# Mutations in a nanobody designed against grpB

The target was glutamate-rich protein grpB from Bacillaceae: MHIYIYNSDEWRNNILFRDFLISHEWARKEYRELKERLAITYAFDRVSYTKAKAPFIRKILELARIQ

The starting binder was a nanobody (VHH): QVQLQESGGGLVQAGGSLRLSCAASGSISNFNALGWYRQAPGKQRELVAHSGKGGSTGYADSVKGRFTISRDNAKNTVYLQMNSLKPEDTAVYYCNAVKFTPVTGAVEYWGQGTQVTVSS

Predicted starting complex, target first:
């Protein structure tokens, strides 16, 4: 287990994100396409790659907090 | 650059109904998610309902069973049917549309809002 289990907000957010993607094919498809395009754009820049995913992740979490 | 314009707000007695509309200047089928937010005075803006590509929907617990989000792709319009209104539903309601991009992750478009006031 990662240290994020101690921080329940991050653990909850990881579960919310995963579960939303499991339930929503459109979100899974969009996340995969985003990662594929970002892997090309930032092939040698992991920091920029990770930062560029954040707006998608934040929006998905906002949607996932209501059902 | 898409413009969103809400309409249909107003004053209504508790127990009443309103239907909010959000007209888009472009095709709403191109957005990954459409949503309605609301903000009451002194409170943070909150997501009330969303509709995703493929027809999925989600609702805040406080409105579940009373509010329904829908869309008409031919008219490029998103709706919020609001039934059994309560004074606690009083807020400015905002339409939101999201398009995901590889450069910024997400681009959001917002309407200017429409006031809903529910009297007891």
């Amino acid at each position: 287990m990662h240290i994020y289990i101690y921080n329940s907000d991050e653990w909850r957010n990881n579960i919310l994100f995963r579960d939303f993607l499991i339930s929503h094919e459109w979100a899974r498809k969009e996340y995969r396409e985003l990662k594929e395009r970002l892997a090309i754009t930032y092939a040698f820049d992991r920091v920029s790659y990770t930062k560029a995913k954040a707006p998608f992740i934040r929006k998905i979490l906002e949607l996932a907090r209501i059902q | 650059q898409v413009q969103l314009q809400e309409s249909g707000g107003g004053l209504v007695q508790a127990g009443g109904s309103l239907r909010l509309s959000c007209a888009a200047s472009g095709s709403i089928s191109n957005f990954n998610a459409l949503g309605w937010y609301r903000q009451a005075p002194g409170k943070q803006r909150e997501l009330v309902a969303h509709s995703g590509k493929g027809g999925s929907t989600g609702y805040a617990d406080s409105v579940k069973g009373r509010f329904t989000i829908s869309r008409d792709n031919a008219k490029n319009t998103v709706y919020l049917q609001m039934n059994s209104l309560k004074p606690e539903d009083t807020a400015v309601y905002y339409c939101n549309a999201v398009k995901f991009t590889p450069v910024t992750g997400a681009v959001e478009y917002w309407g200017q809002g429409t006031q809903v006031t529910v009297s007891s």

The site was mostly helical, mixing hydrophobic target residues such as Trp26, Phe56 and Leu63 with charged ones such as Glu30, Arg37 and Lys59. The nanobody met it with its three binding loops (CDR1 to CDR3) and framework residues Tyr37 and Leu47. Numbering is sequential along each chain and follows no antibody scheme.

All structures and binding changes were computed, and none was measured in the laboratory. Each trial altered the working design, the best so far, and only improvements were carried forward.

## Trial 1: serine in place of Thr101, valine in place of Ala106

In CDR3, Thr101 grazed the target's Leu34 and Ala106 rested on its Pro55. With the starting design as the baseline, these mutations raised predicted affinity, and both were kept.

Ser101 made no steady contact, while Val106 reached the target's Pro55, Phe56 and Lys59. The binder's Pro102 gained packing on the target's Glu33 and Leu34, though Asn96 lost a hydrogen bond. Valine's larger nonpolar surface plausibly helped, but neither mutation was tested alone.

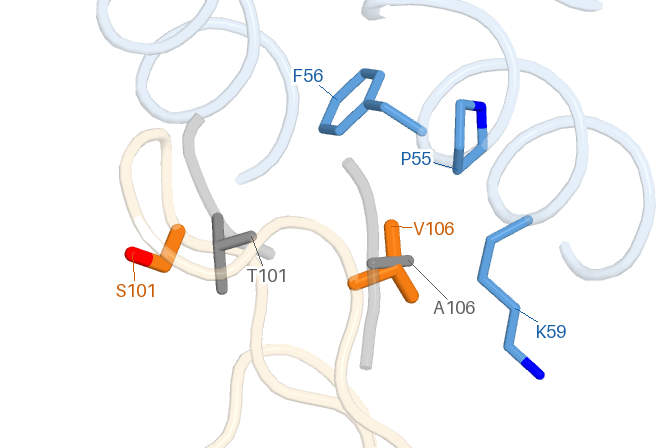
The Ser101 and Val106 mutations by the target's Pro55, Phe56 and Lys59, with old side chains gray, new ones orange and target residues blue. Dashes in these pictures mark polar contacts in a single prediction; the text goes by what most predictions agree on, which may be fewer bonds.

## Trial 2: methionine in place of Gly54, tyrosine in place of Phe100, serine in place of Val103

Gly54 in CDR2 had no steady partner. In CDR3, Phe100 lay against the target's Trp26, Glu30, Phe56, Lys59 and Ile60, and Val103 brushed its Arg37. When these mutations were introduced, predicted binding declined sharply.

No reliable complex emerged. Burying a tyrosine hydroxyl among largely nonpolar neighbors may have been costly, but the cause was unresolved.

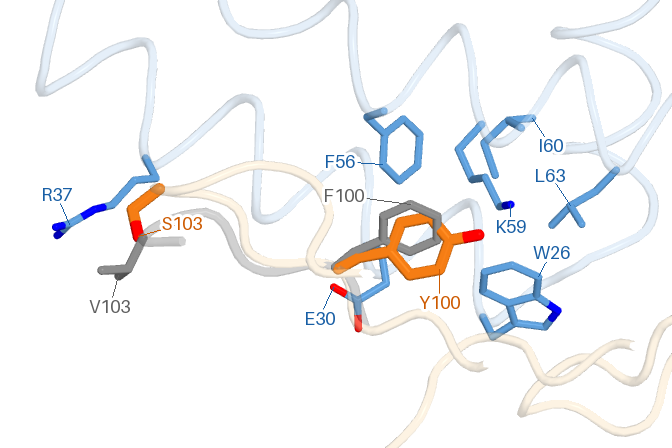
The Tyr100 and Ser103 mutations laid onto the earlier pose, near the target's Trp26, Arg37 and Phe56.

## Trial 3: leucine in place of Gly52

Gly52 in CDR2 only skimmed the target's Trp26. Following this mutation, the binder was predicted to bind much more strongly, and the change was retained.

Leu52 settled against the target's Phe20, His24 and Leu63, and the binder's Ala33 also met Leu63. Leucine apparently covered a hydrophobic patch that glycine had left bare, outweighing lost contacts between the binder's Asn32 and the target's Glu30.

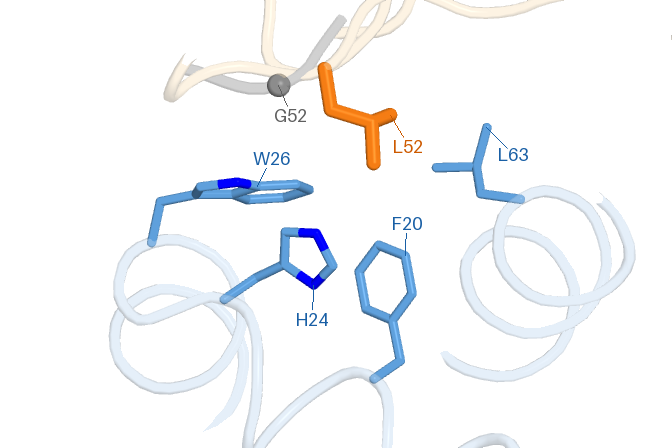
The Leu52 mutation amid the target's Phe20, His24, Trp26 and Leu63.

## Trial 4: phenylalanine in place of Leu52, alanine in place of Ser56, isoleucine in place of Val98

Leu52 occupied that patch, its CDR2 neighbor Ser56 hydrogen-bonded to the target's His24, and Val98 in CDR3 leaned on the target's Lys59. Against the working design, these mutations greatly lowered predicted affinity.

Phe52 additionally reached the target's Trp26 and Ile98 its Leu63, while Ala56 could not keep the hydrogen bond. The binder's Tyr37 and His50 lost their bonds to the target's Lys59 and Leu63 backbone, respectively. The added bulk may have displaced these polar pairs.

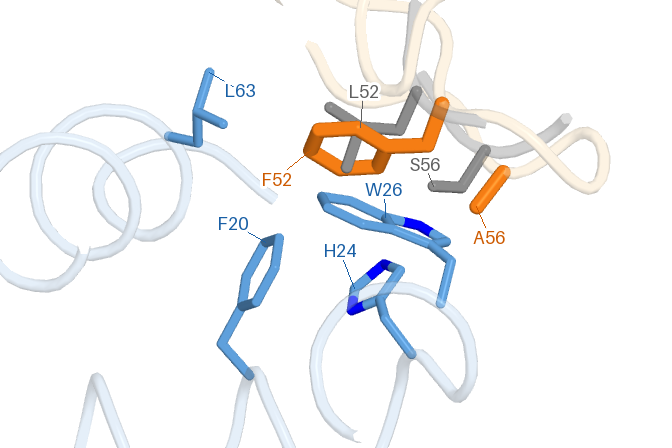
The Phe52 and Ala56 mutations near the target's Phe20, His24, Trp26 and Leu63.

## Trial 5: arginine in place of Pro102, phenylalanine in place of Val103, alanine in place of Gly105

Within CDR3, Pro102 touched the target's Glu33, Val103 brushed its Arg37, and Gly105 had no steady contact. When these mutations entered the working design, predicted binding improved, and all were adopted.

Arg102 formed a salt bridge with the target's Glu33 and lay along its Arg37, which Phe103 also covered. Ala105 met the target's Leu34, and Phe100 now reached its Leu63. Charge pairing and fuller packing both offered explanations, but their shares could not be separated.

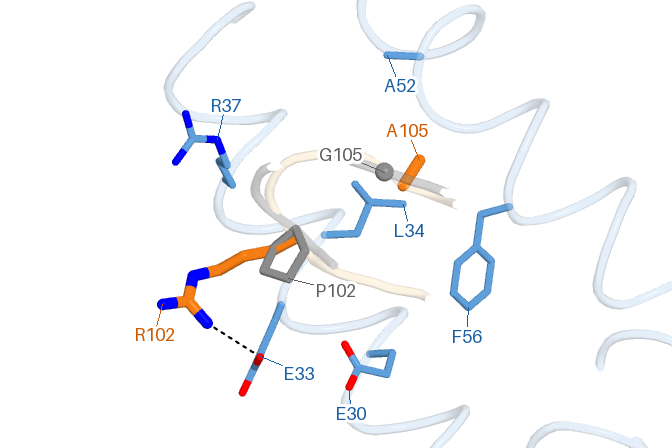
The Arg102 and Ala105 mutations near the target's Glu33, Leu34 and Arg37.

## Trial 6: arginine in place of Lys53

Lys53 in CDR2 lay against the target's Trp26 and made a backbone hydrogen bond with it. Following the mutation, the binder was expected to bind about as strongly as before, so lysine stayed.

Arg53 preserved both interactions, suggesting that either long, basic side chain served.

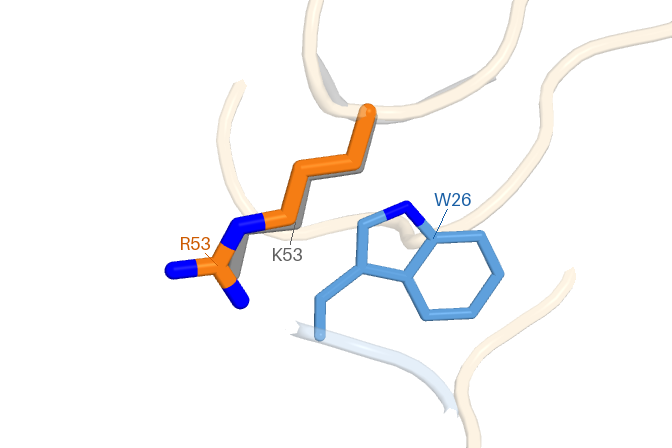
The Arg53 mutation beside the target's Trp26.

## Trial 7: glutamate in place of Asn96, tryptophan in place of Arg102

Asn96 in CDR3 made only glancing contact with the target's Lys59, while Arg102 paired with its Glu33. Relative to the working design, these mutations lowered predicted affinity substantially.

Glu96 gained a salt bridge to the target's Lys59, but the binder's Glu108 came close to the target's like-charged Glu62. Trp102 retained packing without the charge pair, and Phe103 slipped off the target's Arg37. The new bridge probably could not repay these costs.

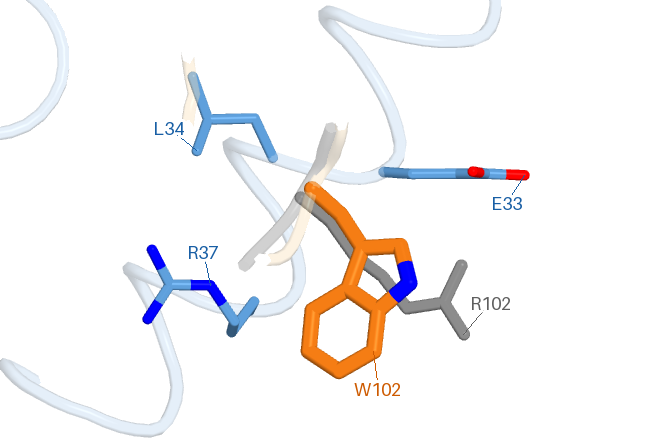
The Trp102 mutation by the target's Glu33, Leu34 and Arg37.

## Trial 8: proline in place of Phe100, leucine in place of Arg102, tyrosine in place of Phe103

Phe100 sat in the target's hydrophobic pocket around Trp26 and Phe56, Arg102 held its Glu33, and Phe103 covered its Arg37. With these mutations introduced, modelled binding declined steeply.

Pro100 merely grazed the target's Glu30. Leu102 made only a backbone hydrogen bond with the target's Arg37, which Tyr103 scarcely reached. Hydrogen bonds elsewhere came and went, but the vacated pocket and missing salt bridge seemed the likelier causes.

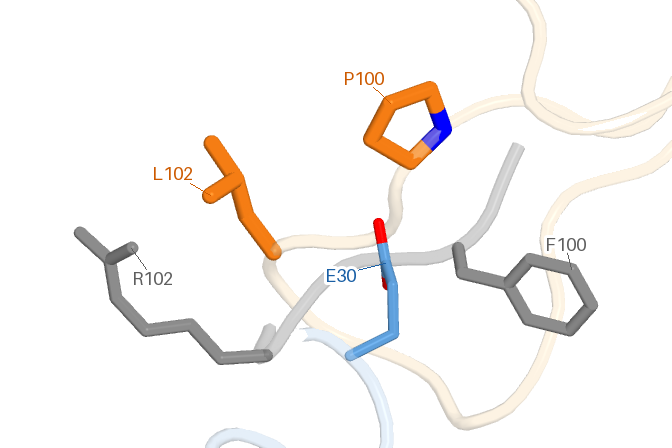
The Pro100 and Leu102 mutations near the target's Glu30, with the old binder laid onto the new pose.

## Trial 9: threonine in place of Val107

Val107 in CDR3 had no steady contact with the target. Following the mutation, predicted binding was about as strong as before, and valine remained.

Thr107 was equally uninvolved, so its hydroxyl presumably had nothing to offer the interface.

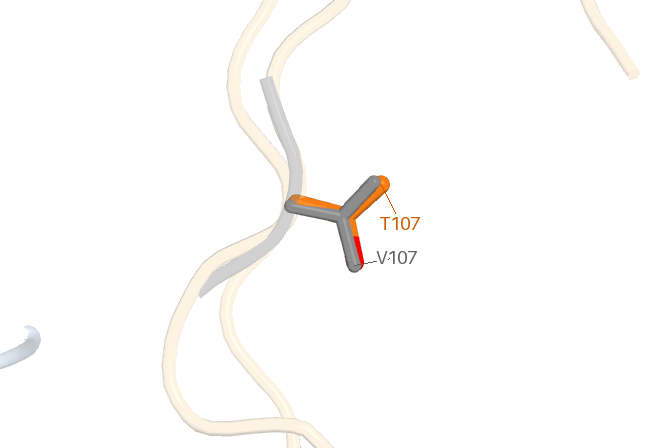
The Thr107 mutation, with no target residue near enough to draw.

## Trial 10: isoleucine in place of Phe100

Phe100 spanned the target's Trp26, Glu30, Phe56, Lys59, Ile60 and Leu63. With the working design as the baseline, this mutation lowered predicted affinity drastically.

Ile100 no longer reached the target's Lys59, Ile60 or Leu63, and the binder's Leu47, Phe103 and Ala105 also lost packing. This isolated change suggested that hydrophobicity was insufficient: the pocket seemed to need the length and flat shape of the phenyl side chain.

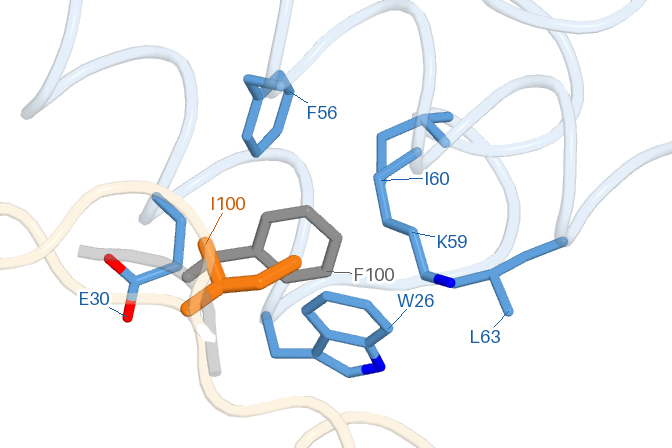
The Ile100 mutation among the target's Trp26, Glu30, Phe56, Lys59, Ile60 and Leu63.

## Trial 11: tryptophan in place of Ser56

Ser56 made a hydrogen bond to the target's His24. When tryptophan was introduced, predicted binding held roughly steady, and serine was retained.

Trp56 rested on the target's Ser23 and His24, while Leu52 lost touch with that histidine. New packing apparently balanced what was surrendered, so the hydrogen bond looked replaceable.

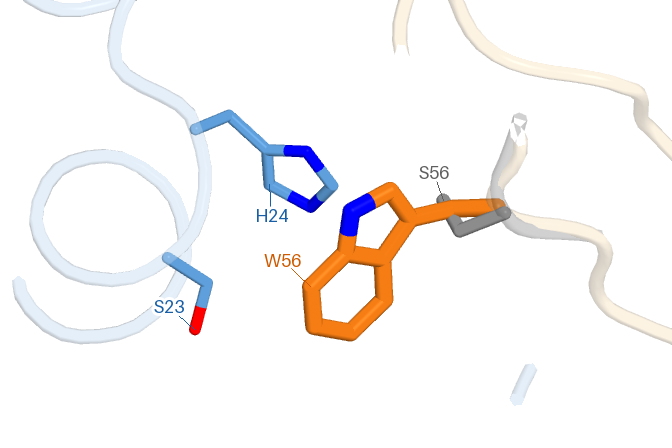
The Trp56 mutation beside the target's Ser23 and His24.

## Trial 12: tyrosine in place of Phe103

Phe103 lay on the target's Arg37. Following this mutation, the binder was predicted to bind about as strongly as before, and phenylalanine stayed.

Tyr103 kept the contact, as either aromatic ring can lie against arginine. Tyrosine by itself was therefore unlikely to explain trial 8.

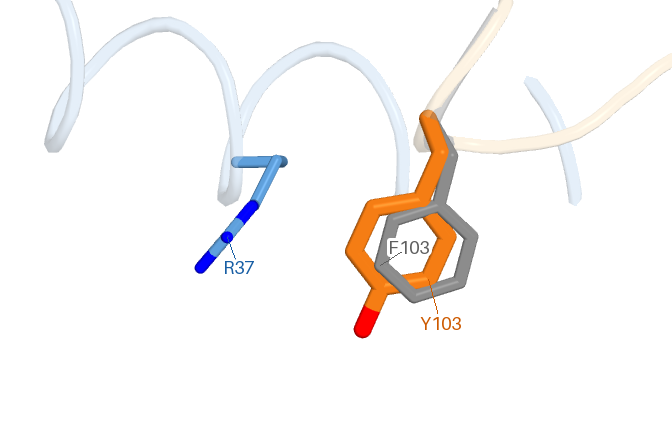
The Tyr103 mutation against the target's Arg37.

## Trial 13: methionine in place of Phe100, arginine in place of Ser101, glutamine in place of Arg102

Phe100 filled the pocket, Ser101 brushed the target's Glu30 and Leu34, and Arg102 paired with its Glu33. Compared with the working design, these mutations sharply lowered predicted affinity.

Met100 kept the pocket contacts except the target's Leu63. Arg101 bridged to the target's Glu30 and Glu33 but approached its positive Lys29. Gln102 disengaged, and Phe103 left the target's Arg37. Repulsion and poorer packing may have outweighed the relocated salt bridge.

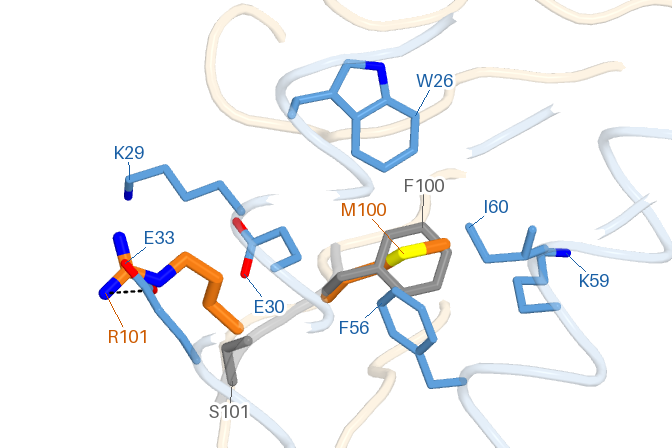
The Met100 and Arg101 mutations near the target's Trp26, Lys29, Glu30, Glu33 and Phe56.

## Trial 14: isoleucine in place of Leu52, isoleucine in place of Phe100, glutamine in place of Arg102

Leu52 covered the patch around the target's Phe20, Phe100 occupied the pocket, and Arg102 engaged the target's Glu33. When these mutations were introduced, computed binding declined severely.

Ile52 kept leucine's partners and added the target's Trp26, but Ile100 reached only that tryptophan and the target's Phe56. Gln102 made backbone hydrogen bonds but no salt bridge. Ile100 had already been damaging alone, so the other mutations could not be judged.

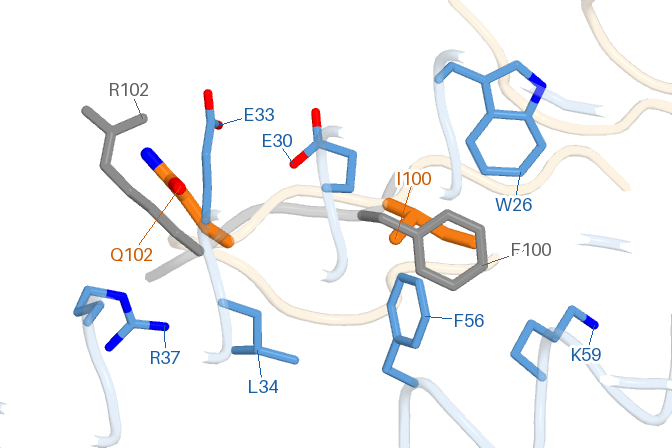
The Ile100 and Gln102 mutations near the target's Trp26, Glu33, Arg37 and Phe56.

## Trial 15: tyrosine in place of Asn32, glutamate in place of Phe100, tyrosine in place of Arg102

Asn32 in CDR1 touched the target's Trp26, as did Phe100 from within the pocket, while Arg102 paired with the target's Glu33. Following these mutations, the binder was predicted to bind far more weakly.

The complex could not be modelled with confidence. A carboxylate in a hydrophobic pocket, near the target's negative Glu30, was a plausible but unproven cause.

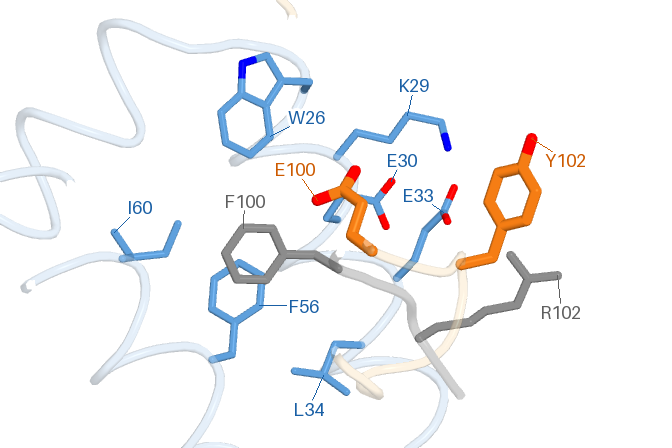
The Glu100 and Tyr102 mutations laid onto the earlier pose, near the target's Trp26, Glu30, Glu33 and Phe56.

## Trial 16: phenylalanine in place of Ser101, serine in place of Arg102

Ser101 lightly touched the target's Glu30 and Leu34, and Arg102 lay across its Glu33 and Arg37. Against the working design, these mutations greatly lowered predicted affinity.

Phe101 only skimmed the target's Arg37, with which Ser102 made a backbone hydrogen bond, and Phe100 lost contact with the target's Leu63. The new ring seemingly offered little to offset arginine's salt bridge and packing.

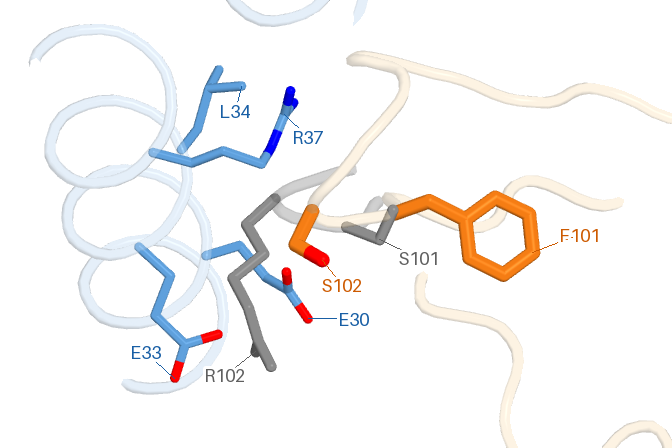
The Phe101 and Ser102 mutations near the target's Glu30, Glu33, Leu34 and Arg37.

## The final design and the target's preferences

The best design emerged from trial 5 and carried Leu52, Ser101, Arg102, Phe103, Ala105 and Val106. It had a confidently modelled interface and was predicted to bind far more strongly than the starting nanobody.

Its sequence was: QVQLQESGGGLVQAGGSLRLSCAASGSISNFNALGWYRQAPGKQRELVAHSLKGGSTGYADSVKGRFTISRDNAKNTVYLQMNSLKPEDTAVYYCNAVKFSRFTAVVEYWGQGTQVTVSS

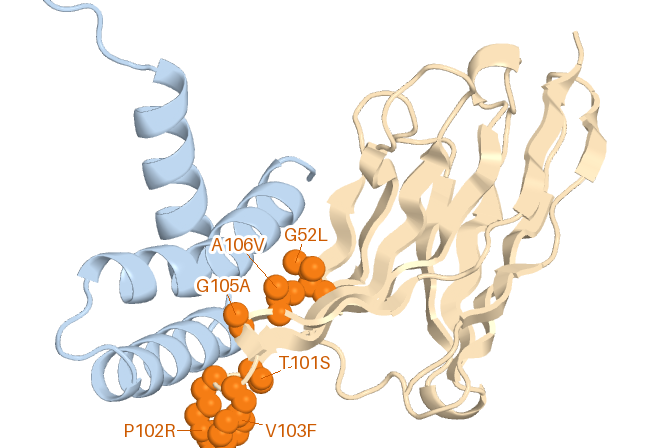
The final complex, with the target pale blue, the binder pale orange and side chains differing from the start as orange spheres.

The predictions favored two hydrophobic anchors on the binder: phenylalanine at 100, in the pocket lined by the target's Trp26, Phe56 and Ile60, and leucine at 52, against its Phe20, His24 and Leu63. They also favored arginine at 102, opposite the target's Glu33, although that position was never changed alone. Supporting contacts came from an aromatic ring at 103, compact nonpolar residues at 105 and 106, and hydrogen bonds from the binder's Tyr37 and His50. Binder positions 53, 56 and 107 each tolerated a substitution tested alone.

The predictions argued against replacing Phe100 and, less directly, against giving up Arg102, adding bulk at 52 and 98 together, or gaining a salt bridge at the price of bringing like charges close.